The target is the tail terminator from Nocardiaceae: MFGFRGPTDVRSARSLYEPRDLLRAYEDHATREVRPDSGDVLIRIPLRDGTDLEVTIVGARPEWTESRVRALCTSLTDVDRRMRRVLGDAFVIGWIELDAADHGTIDYWEVGVNSEYAVDIVWTGDGWAVDRQAGR

The starting binder is an antibody Fv, with heavy (H:) and light (L:) chains each numbered sequentially: VH: EVQLVESGAEVKKPGSSVKVSCKASGGTFNNHYISWVRQAPGQGLEWMGRIRLTLGNARYAQKFQGRVTITADESTSTAYMELSSLRSEDTAVYYCARMEILSNKPVLDYWGQGTTVTVSS VL: QSALTQPASVSGSLGQSVTISCTGTSSDIFSKGGVSWYQQHPGKAPNLMIYDSNRASGVSNRFSGSKSGNTASLTISGLQAEDEADYYCSSRLYASHFVFGGGTKLTVL

The predicted pose of the binder on its target:
């Protein structure tokens, strides 16, 4: 097993991404690291179940990082709810990458089996939403 | 049975570009990445980047940002790595390798035979 | 600024054991990213040998891997002439980003 661990209980996963709780965890407890090997900024937001939400900013982007990550914290419950309608309740977020101010990718992992689903997210002007597409 | 077969050796002049192909067969690749790794003579392995064939999205190590482009053609199960503005220090063997992440085993489990790229005037 | 450091070379006599170390710069690199080991003979592509403590298919049980904190180890027991090769450790840094150690040349005496 590796360092990042998503939630293992679907009911827990929903409560882990509640906007107020996630934003508070980001504000109060997140760690930030500039990776010397890539220049990416790695943000880890601790969750109640003892795991981290891993968010990578591709390159150092101080002009939008704070606003887009805060918006991610408030948007993620709706994004995750939509993805669960497509994937079912056995998937959890493995990691998130924001590669532009208006684009990112969420990688979902199926608990207990060898399965993965990546989805694009896009900036709507005031939040993040699923761009689509099922497992391509 | 999984096989990764790379294109043939290249001799290039400084300032030009090279594009190496990597054709995958004999297994499933829809849940794997293709990574590119190079090795200069007498040197170690250097991860360059990867692509997911089904999504076409590539990521790169910082050292190669701006000079490398990794692409894919899902219909032929082929990944490509193009390195531009070649210099003599880009002389190396270029490998492709299959990267598995889904089983919590982030490993390069199958490798191509390597493509020798020589950059000389 | 490699995230993984290996000794440049190690040696051992036929039939003995050797251990090749791999040290990360952060204390949680191997707990978060795992560690994999690759063997490379001259002129050949690398081969996956071990991920953490699990051997790849067909790999002799003379090869074993372990990790603790920011140190990972590959141990080769009962050294044979064909074990003479370069050995690389590797880990996932974050997301799908990978890194290799600098490699260790094993000489069998």
């Amino acid at each position: 097993m590796f360092g990042f661990r998503g939630p293992t209980d679907v009911r827990s996963a929903r409560s882990l991404y509640e906007p107020r709780d996630l934003l508070r965890a980001y504000e109060d407890h997140a760690t930030r690291e500039v990776r010397p090997d890539s220049g990416d900024v790695l943000i880890r937001i601790p969750l109640r179940d003892g795991t981290d939400l891993e968010v990578t900013i591709v390159g150092a982007r101080p002009e939008w990082t704070e606003s887009r990550v805060r918006a991610l914290c408030t948007s993620l419950t709706d994004v995750d709810r939509r993805m669960r309608r497509v994937l079912g309740d056995a998937f959890v977020i493995g990691w998130i990458e924001l590669d532009a101010a208006d684009h990112g990718t969420i990688d979902y992992w199926e608990v207990g089996v060898n399965s993965e689903y990546a989805v694009d997210i896009v900036w709507t002007g005031d939040g993040w939403a699923v761009d689509r597409q099922a497992g391509r | 049975e999984v096989q990764l077969v790379e294109s043939g050796a290249e001799v290039k002049k400084p300032g030009s570009s090279v594009k190496v192909s990597c054709k995958a067969s004999g297994g499933t690749f829809n849940n794997h990445y293709i990574s590119w790794v190079r090795q200069a003579p007498g040197q170690g392995l250097e991860w360059m980047g990867r692509i997911r064939l089904t999504l076409g999205n590539a990521r790169y190590a910082q050292k190669f940002q701006g000079r490398v482009t990794i692409t894919a053609d899902e219909s032929t199960s082929t990944a490509y790595m193009e390195l531009s503005s070649l210099r003599s220090e880009d002389t190396a063997v270029y490998y492709c390798a299959r990267m598995e992440i889904l089983s919590n085993k982030p490993v390069l489990d199958y490798w191509g035979q390597g493509t020798t790229v020589t950059v000389s005037s | 600024q490699s995230a993984l450091t290996q000794p440049a070379s190690v040696s051992g006599s036929l039939g003995q054991s050797v251990t090749i170390s791999c040290t990360g710069t952060s204390s949680d690199i191997f707990s978060k990213g795992g560690v994999s080991w690759y063997q490379q003979h001259p002129g050949k592509a690398p081969n996956l040998m071990i991920y953490d403590s699990n051997r790849a298919s067909g790999v002799s049980n003379r090869f074993s891997g372990s990790k603790s904190g920011n140190t990972a180890s590959l141990t080769i027991s009962g050294l044979q002439a064909e074990d003479e090769a370069d050995y690389y450790c590797s880990s996932r840094l974050y997301a799908s980003h990978f890194v290799f150690g600098g490699g260790t040349k094993l000489t069998v005496l």

None of these binders has been made or tested, so every structure and binding effect is a prediction.

## Round 1: L:Tyr94 to Gln

The first edit replaces aromatic L:Tyr94, in CDR-L3, with the smaller, polar Gln. The starting design has no reliable placement on the target, so the tyrosine's partners are unknown. Predicted binding after the edit is worse than that of the starting design, which remains the baseline. The variant cannot be placed reliably either, leaving no contacts to explain the drop.

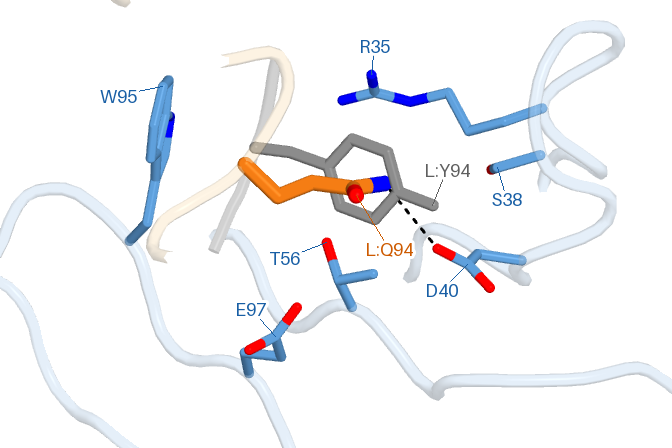
L:Tyr94 (gray) to Gln (orange), with the old binder overlaid on the new pose near target Arg35, Asp40 and Trp95 (blue). The close-ups each come from a single predicted structure, whose polar contacts are dashed; the text goes by what most predictions agree on, which may be fewer bonds.

## Round 2: H:Arg52 to Ile, H:Asn104 to Val, L:Tyr94 to Leu

Aliphatic side chains go into CDR-H2, CDR-H3 and CDR-L3 together, again at positions with unknown partners. Set against the baseline, this variant is predicted to bind more weakly. Its pose remains uncertain, and no single edit can be blamed.

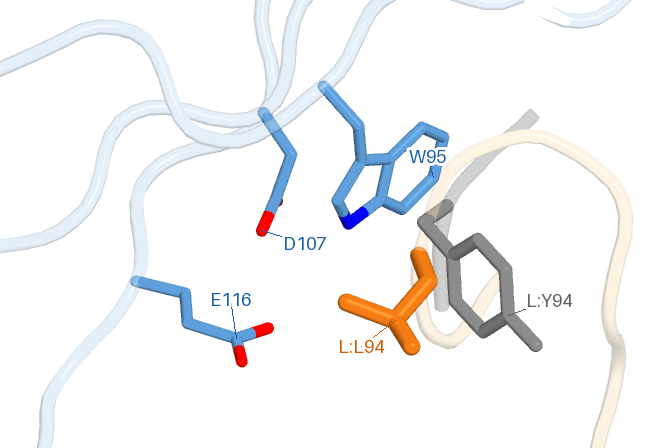
L:Tyr94 to Leu, with the old binder overlaid on the new pose near target Trp95, Asp107 and Glu116.

## Round 3: H:Thr54 to Gly

H:Thr54, in CDR-H2 and also without assignable contacts, loses its side chain. With this edit, predicted binding improves greatly, and the variant becomes the baseline.

The antibody now has a defined pose against the target's strands and nearby loops, yet H:Gly54 makes no lasting contact itself. The benefit may be indirect: glycine allows backbone angles that threonine resists, which could help its neighbors settle onto the target.

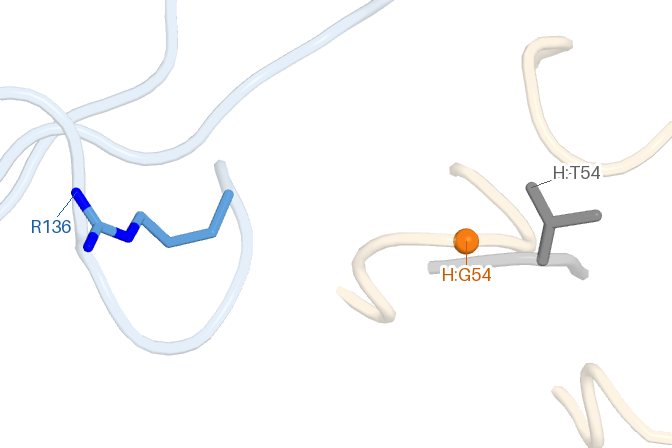
H:Thr54 to Gly, shown with target Arg136.

## Round 4: H:Arg52 to Tyr

In the same loop, H:Arg52 forms salt bridges with target Asp107 and Glu116 and rests against Ala118. Swap it for Tyr, and the prediction is a better binder, so the edit joins the baseline.

H:Tyr52 lies against target Tyr117 and Ala118 and hydrogen bonds to the Ala118 backbone, while H:Tyr33 gains contact with target Asp107. Exposed salt bridges compete with water, so a ring that covers the strand and bonds to its backbone may be worth more.

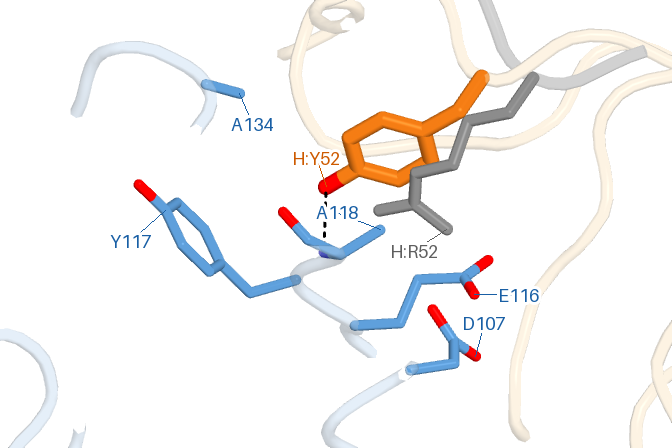
H:Arg52 to Tyr beside target Asp107, Glu116, Tyr117 and Ala118.

## Round 5: L:Ala95 to Val

L:Ala95, in CDR-L3, tucks its methyl group against target Trp95 and Glu97. Computed binding after the change to Val is far worse than the baseline's, and the pose is no longer dependable. A branched side chain probably needs more room than this spot offers.

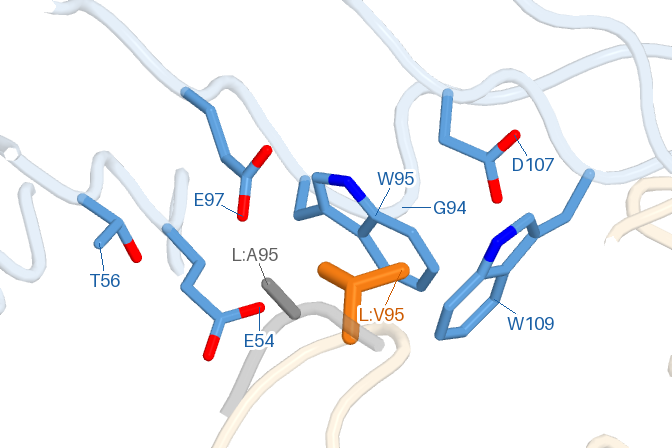
L:Ala95 to Val, overlaid on the earlier pose near target Glu54, Thr56, Trp95 and Glu97.

## Round 6: L:Ala95 to Gly

Now the same alanine shrinks, losing the methyl that meets target Trp95 and Glu97. Variant and baseline are predicted to bind about equally, and Ala stays.

The L:Gly95 backbone hydrogen bonds to target Glu54, and framework residue H:Gln62 gains a backbone-to-backbone hydrogen bond with target Asp37. These bonds plausibly offset the lost packing.

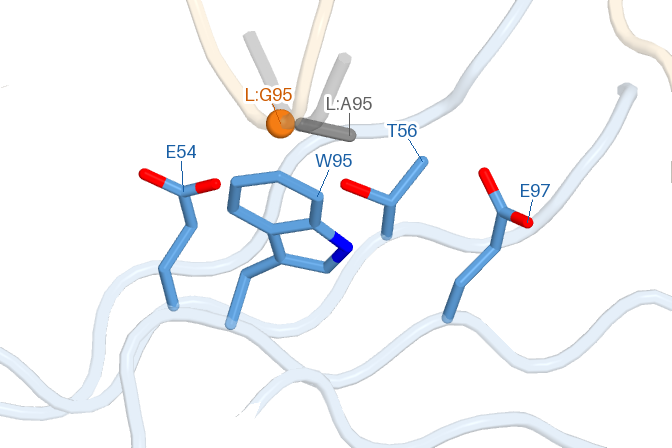
L:Ala95 to Gly among target Glu54, Thr56, Trp95 and Glu97.

## Round 7: H:Glu100 to Asp

H:Glu100, in CDR-H3, leans on Asn114 in a target loop. Asp keeps the charge but is one methylene shorter. With this edit, modelled binding weakens sharply.

H:Asp100 has no consistent target contact, and the antibody's pose shifts. Negative charge alone seems insufficient here, perhaps because the position needs glutamate's reach.

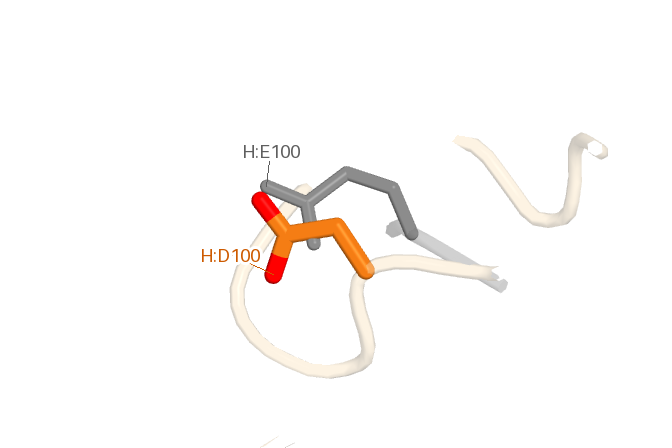
H:Glu100 to Asp, with the old binder overlaid on the new pose and no target residue near enough to draw.

## Round 8: H:Ile101 to Ala

Next door, H:Ile101 presses against target Trp109 and Glu116. Trim it to Ala, and the prediction is a much poorer binder, with no trustworthy pose. Isoleucine offers a broad nonpolar surface to the tryptophan ring, and a lone methyl probably cannot replace it.

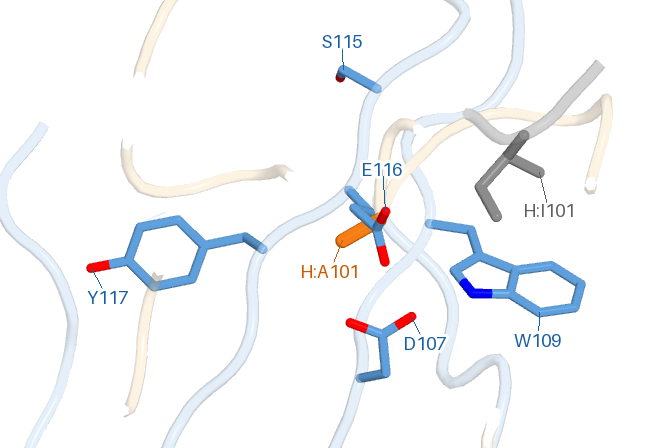
H:Ile101 to Ala, overlaid on the earlier pose near target Trp109, Glu116 and Tyr117.

## Round 9: H:Leu55 to Trp

H:Leu55, in CDR-H2, nestles among target Ala118, Val119, Asp120, Arg132 and Gln133, and its backbone hydrogen bonds to Arg132. Predicted binding with Trp here is worse than the baseline's.

The ring contacts only target His103 and Asp120. H:Asn57 switches its hydrogen bond from target Thr105 to Asp99, and H:Gln62 gains one with target Asp37, but H:Tyr33 and H:Glu100 lose contact with target Asp107 and Asn114, respectively. Trp appears too bulky for leucine's niche, disturbing the wider interface.

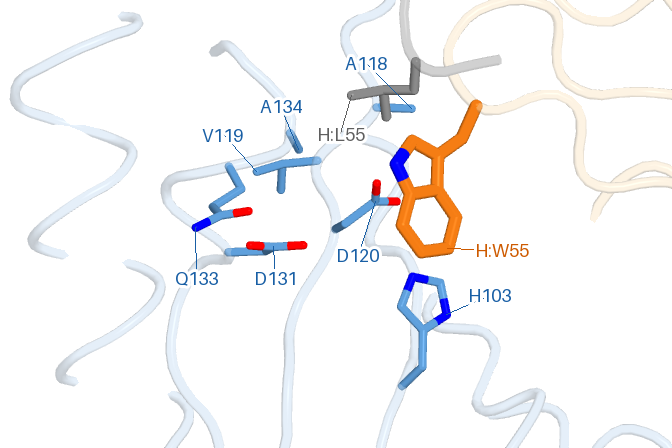
H:Leu55 to Trp near target His103, Ala118, Val119 and Asp120.

## Round 10: L:Gly33 to Asn

L:Gly33, in CDR-L1, has no stable target partner, and Asn gives it a polar side chain. Compared with the baseline, the variant is expected to bind about the same, so Gly stays.

L:Asn33 hydrogen bonds to target Arg44, and H:Leu55 picks up target Ala134. The new bond may simply replace those that both partners would make with water.

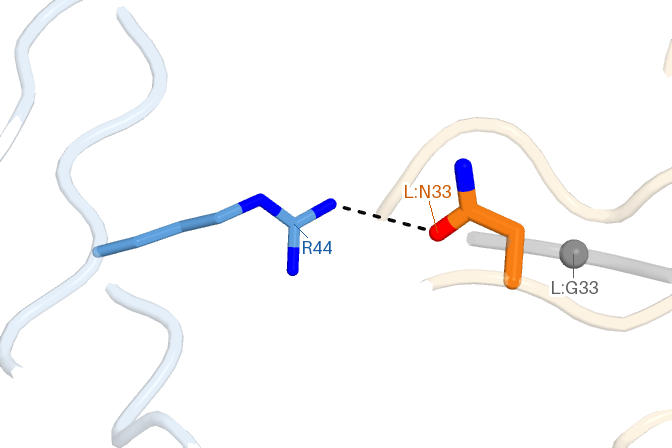
L:Gly33 to Asn beside target Arg44.

## Round 11: H:Leu55 to Val

This edit shortens H:Leu55, which spans target Ala118 to Asp120 as well as Arg132 and Gln133. With Val, predicted binding falls steeply.

H:Val55 only grazes target Asp120 and Arg132. Since both a larger and a smaller hydrophobic residue do worse, leucine's particular length and shape seem to matter.

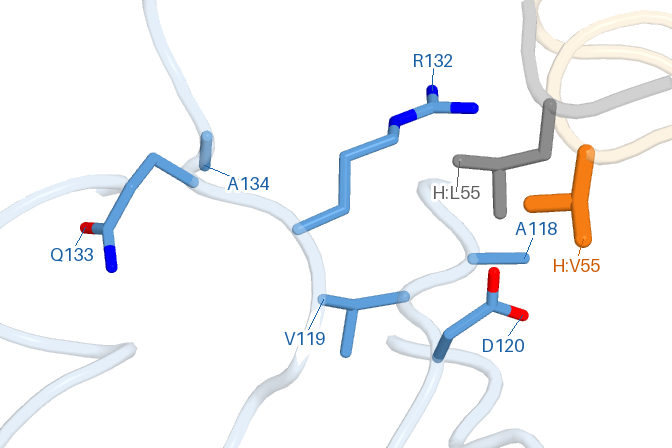
H:Leu55 to Val near target Ala118, Val119, Asp120 and Arg132.

## Round 12: H:Leu102 to Arg

H:Leu102, in CDR-H3, sits against target Asn114. Put a charged Arg there, and the antibody is predicted to bind about as well. The baseline keeps Leu.

H:Arg102 still meets Asn114, possibly because its aliphatic stem can stand in for leucine. H:Tyr33 gains a backbone hydrogen bond to target Glu116 and H:Leu55 reaches target Ala134, while H:Glu100 loses its contact with Asn114.

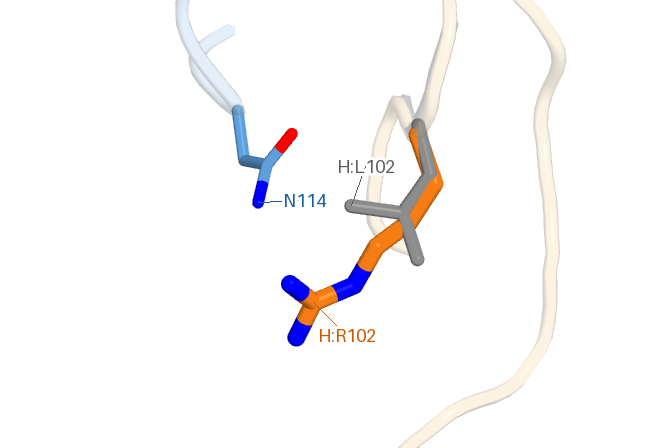
H:Leu102 to Arg beside target Asn114.

## Round 13: H:Ser103 to Leu, L:Ala95 to Gly, L:Ser96 to Pro

H:Ser103, in CDR-H3, just brushes target Asn114. In CDR-L3, L:Ala95 contacts target Trp95 and Glu97, and L:Ser96 meets the same tryptophan. Predicted binding after these edits is better than the baseline's, and all three carry forward.

H:Leu103 makes no persistent contact, the L:Gly95 backbone bonds to target Glu54, and L:Pro96 rests on target Trp95. Target Glu116 gains a hydrogen bond with the H:Tyr33 backbone but loses contact with H:Ile101. Proline may stiffen the loop in a useful shape. Still, the glycine was neutral alone and the other edits are never isolated, so the credit belongs to the combination.

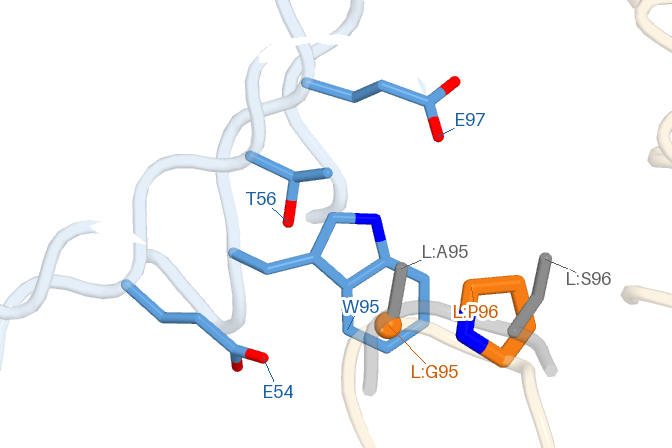
L:Ala95 to Gly and L:Ser96 to Pro near target Glu54, Thr56, Trp95 and Glu97.

## Round 14: H:Tyr52 to Arg

H:Tyr52 now runs along target Glu116, Tyr117 and Ala118, bonding to the Ala118 backbone, and this edit restores the original Arg. Against the baseline, the variant is predicted to bind more weakly.

H:Arg52 touches Ala118 and forms a salt bridge with target Asp120. However, H:Tyr33 loses its bond to target Glu116, and H:Leu55 comes away from target Ala118 and Val119. As in round 4, the ring seems to suit this strand better than a charge does.

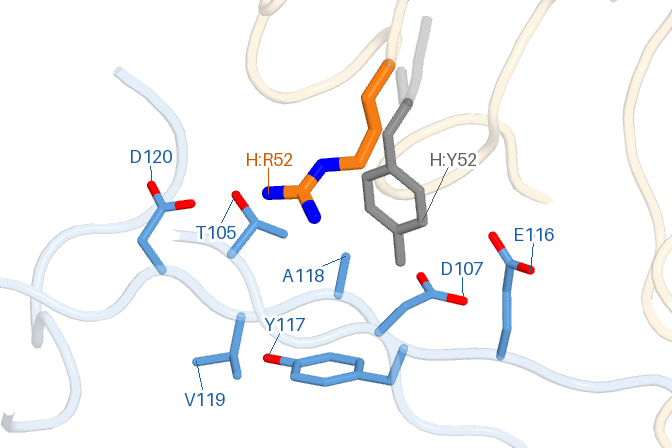
H:Tyr52 to Arg along target Glu116, Tyr117, Ala118 and Asp120.

## Round 15: L:Gly95 to His

L:Gly95, whose backbone bonds to target Glu54, receives an imidazole side chain. With His, computed binding weakens greatly, and the antibody can no longer be placed with confidence. Together with the Val result, this suggests room for little more than a methyl.

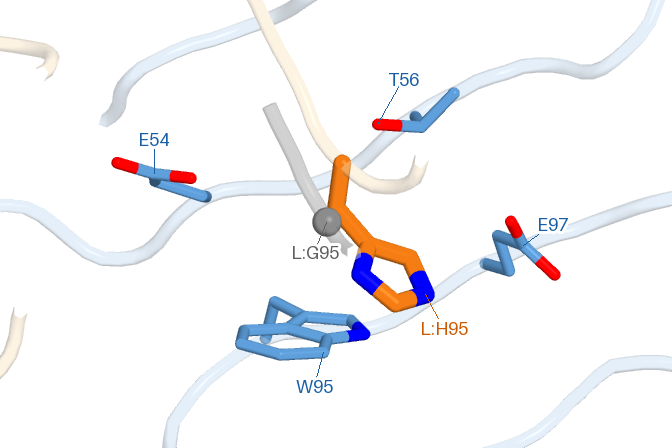
L:Gly95 to His near target Glu54, Thr56, Trp95 and Glu97.

## Round 16: H:Arg50 to Asn, H:Tyr52 to Phe, L:Lys32 to Val

H:Arg50, in CDR-H2, forms a salt bridge with target Glu97, and H:Tyr52 bonds to the target's Ala118 backbone. L:Lys32, in CDR-L1, pairs with target Asp52 and lies against Arg44. Change all three, and the prediction is a far weaker binder, so the baseline stands.

H:Asn50 loses hold of the target, H:Phe52 keeps the ring contacts without the hydrogen bond, and L:Val32 only skims target Glu54. Among other rearrangements, H:Arg59 leaves target Asp40 and Val58 for Asp99. The lost polar contacts are a likely cause, though their individual shares cannot be separated.

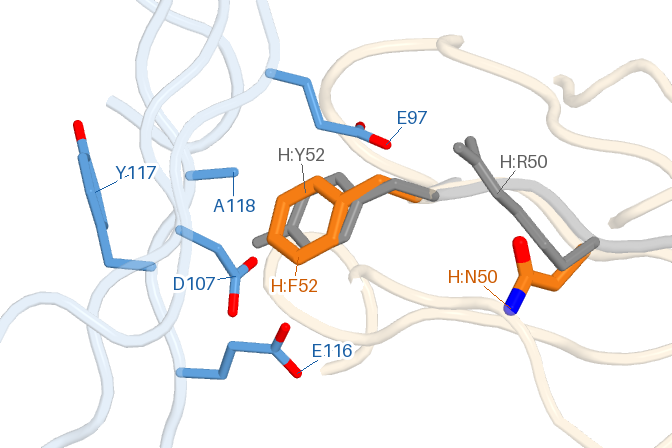
H:Tyr52 to Phe and H:Arg50 to Asn near target Glu97, Glu116, Tyr117 and Ala118.

## The final design and what the target wants

The best design is the one from round 13, predicted to bind far better than the start and with a confidently modelled interface. It carries H:Arg52 to Tyr, H:Thr54 to Gly, H:Ser103 to Leu, L:Ala95 to Gly and L:Ser96 to Pro.

Its sequence is: VH: EVQLVESGAEVKKPGSSVKVSCKASGGTFNNHYISWVRQAPGQGLEWMGRIYLGLGNARYAQKFQGRVTITADESTSTAYMELSSLRSEDTAVYYCARMEILLNKPVLDYWGQGTTVTVSS VL: QSALTQPASVSGSLGQSVTISCTGTSSDIFSKGGVSWYQQHPGKAPNLMIYDSNRASGVSNRFSGSKSGNTASLTISGLQAEDEADYYCSSRLYGPHFVFGGGTKLTVL

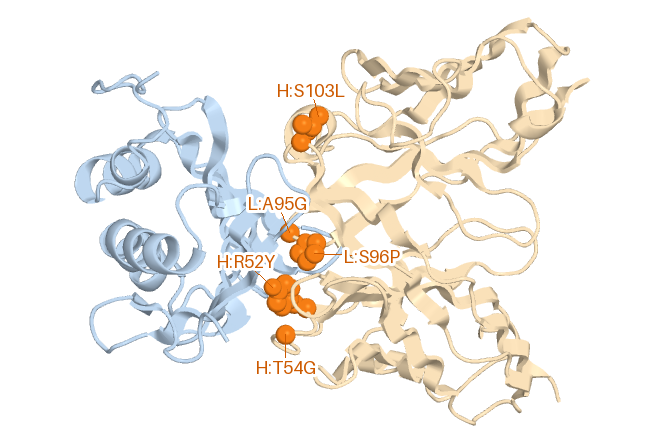
The final complex, with the target pale blue, the binder pale orange and side chains that differ from the start as orange spheres.

The predictions favor a CDR-H2 that fits closely along the target strand from Glu116 to Asp120. That means Tyr at H:52 for packing and a backbone hydrogen bond, Leu at H:55 for shape, and Gly at H:54, probably for loop geometry.

They also favor nonpolar cover for the target's tryptophans, with H:Ile101 and H:Pro106 on Trp109, and H:Tyr33, H:Met99 and L:Pro96 on Trp95. L:Tyr94 adds packing and hydrogen bonds around target Ser38 and Asp40. Basic residues meet the target's acids: H:Arg50 pairs with Glu97, H:Arg59 with Asp40 and Glu97, L:Lys32 with Asp52, and L:Arg92 with Glu54, although none of these is edited alone.

L:33 tolerates Asn and H:102 tolerates Arg, without predicted gain. The predictions argue against side chains larger than Ala at L:95, shortening H:Glu100 or H:Ile101, resizing H:Leu55, trading H:Tyr52 for Arg, and removing several polar contacts at once.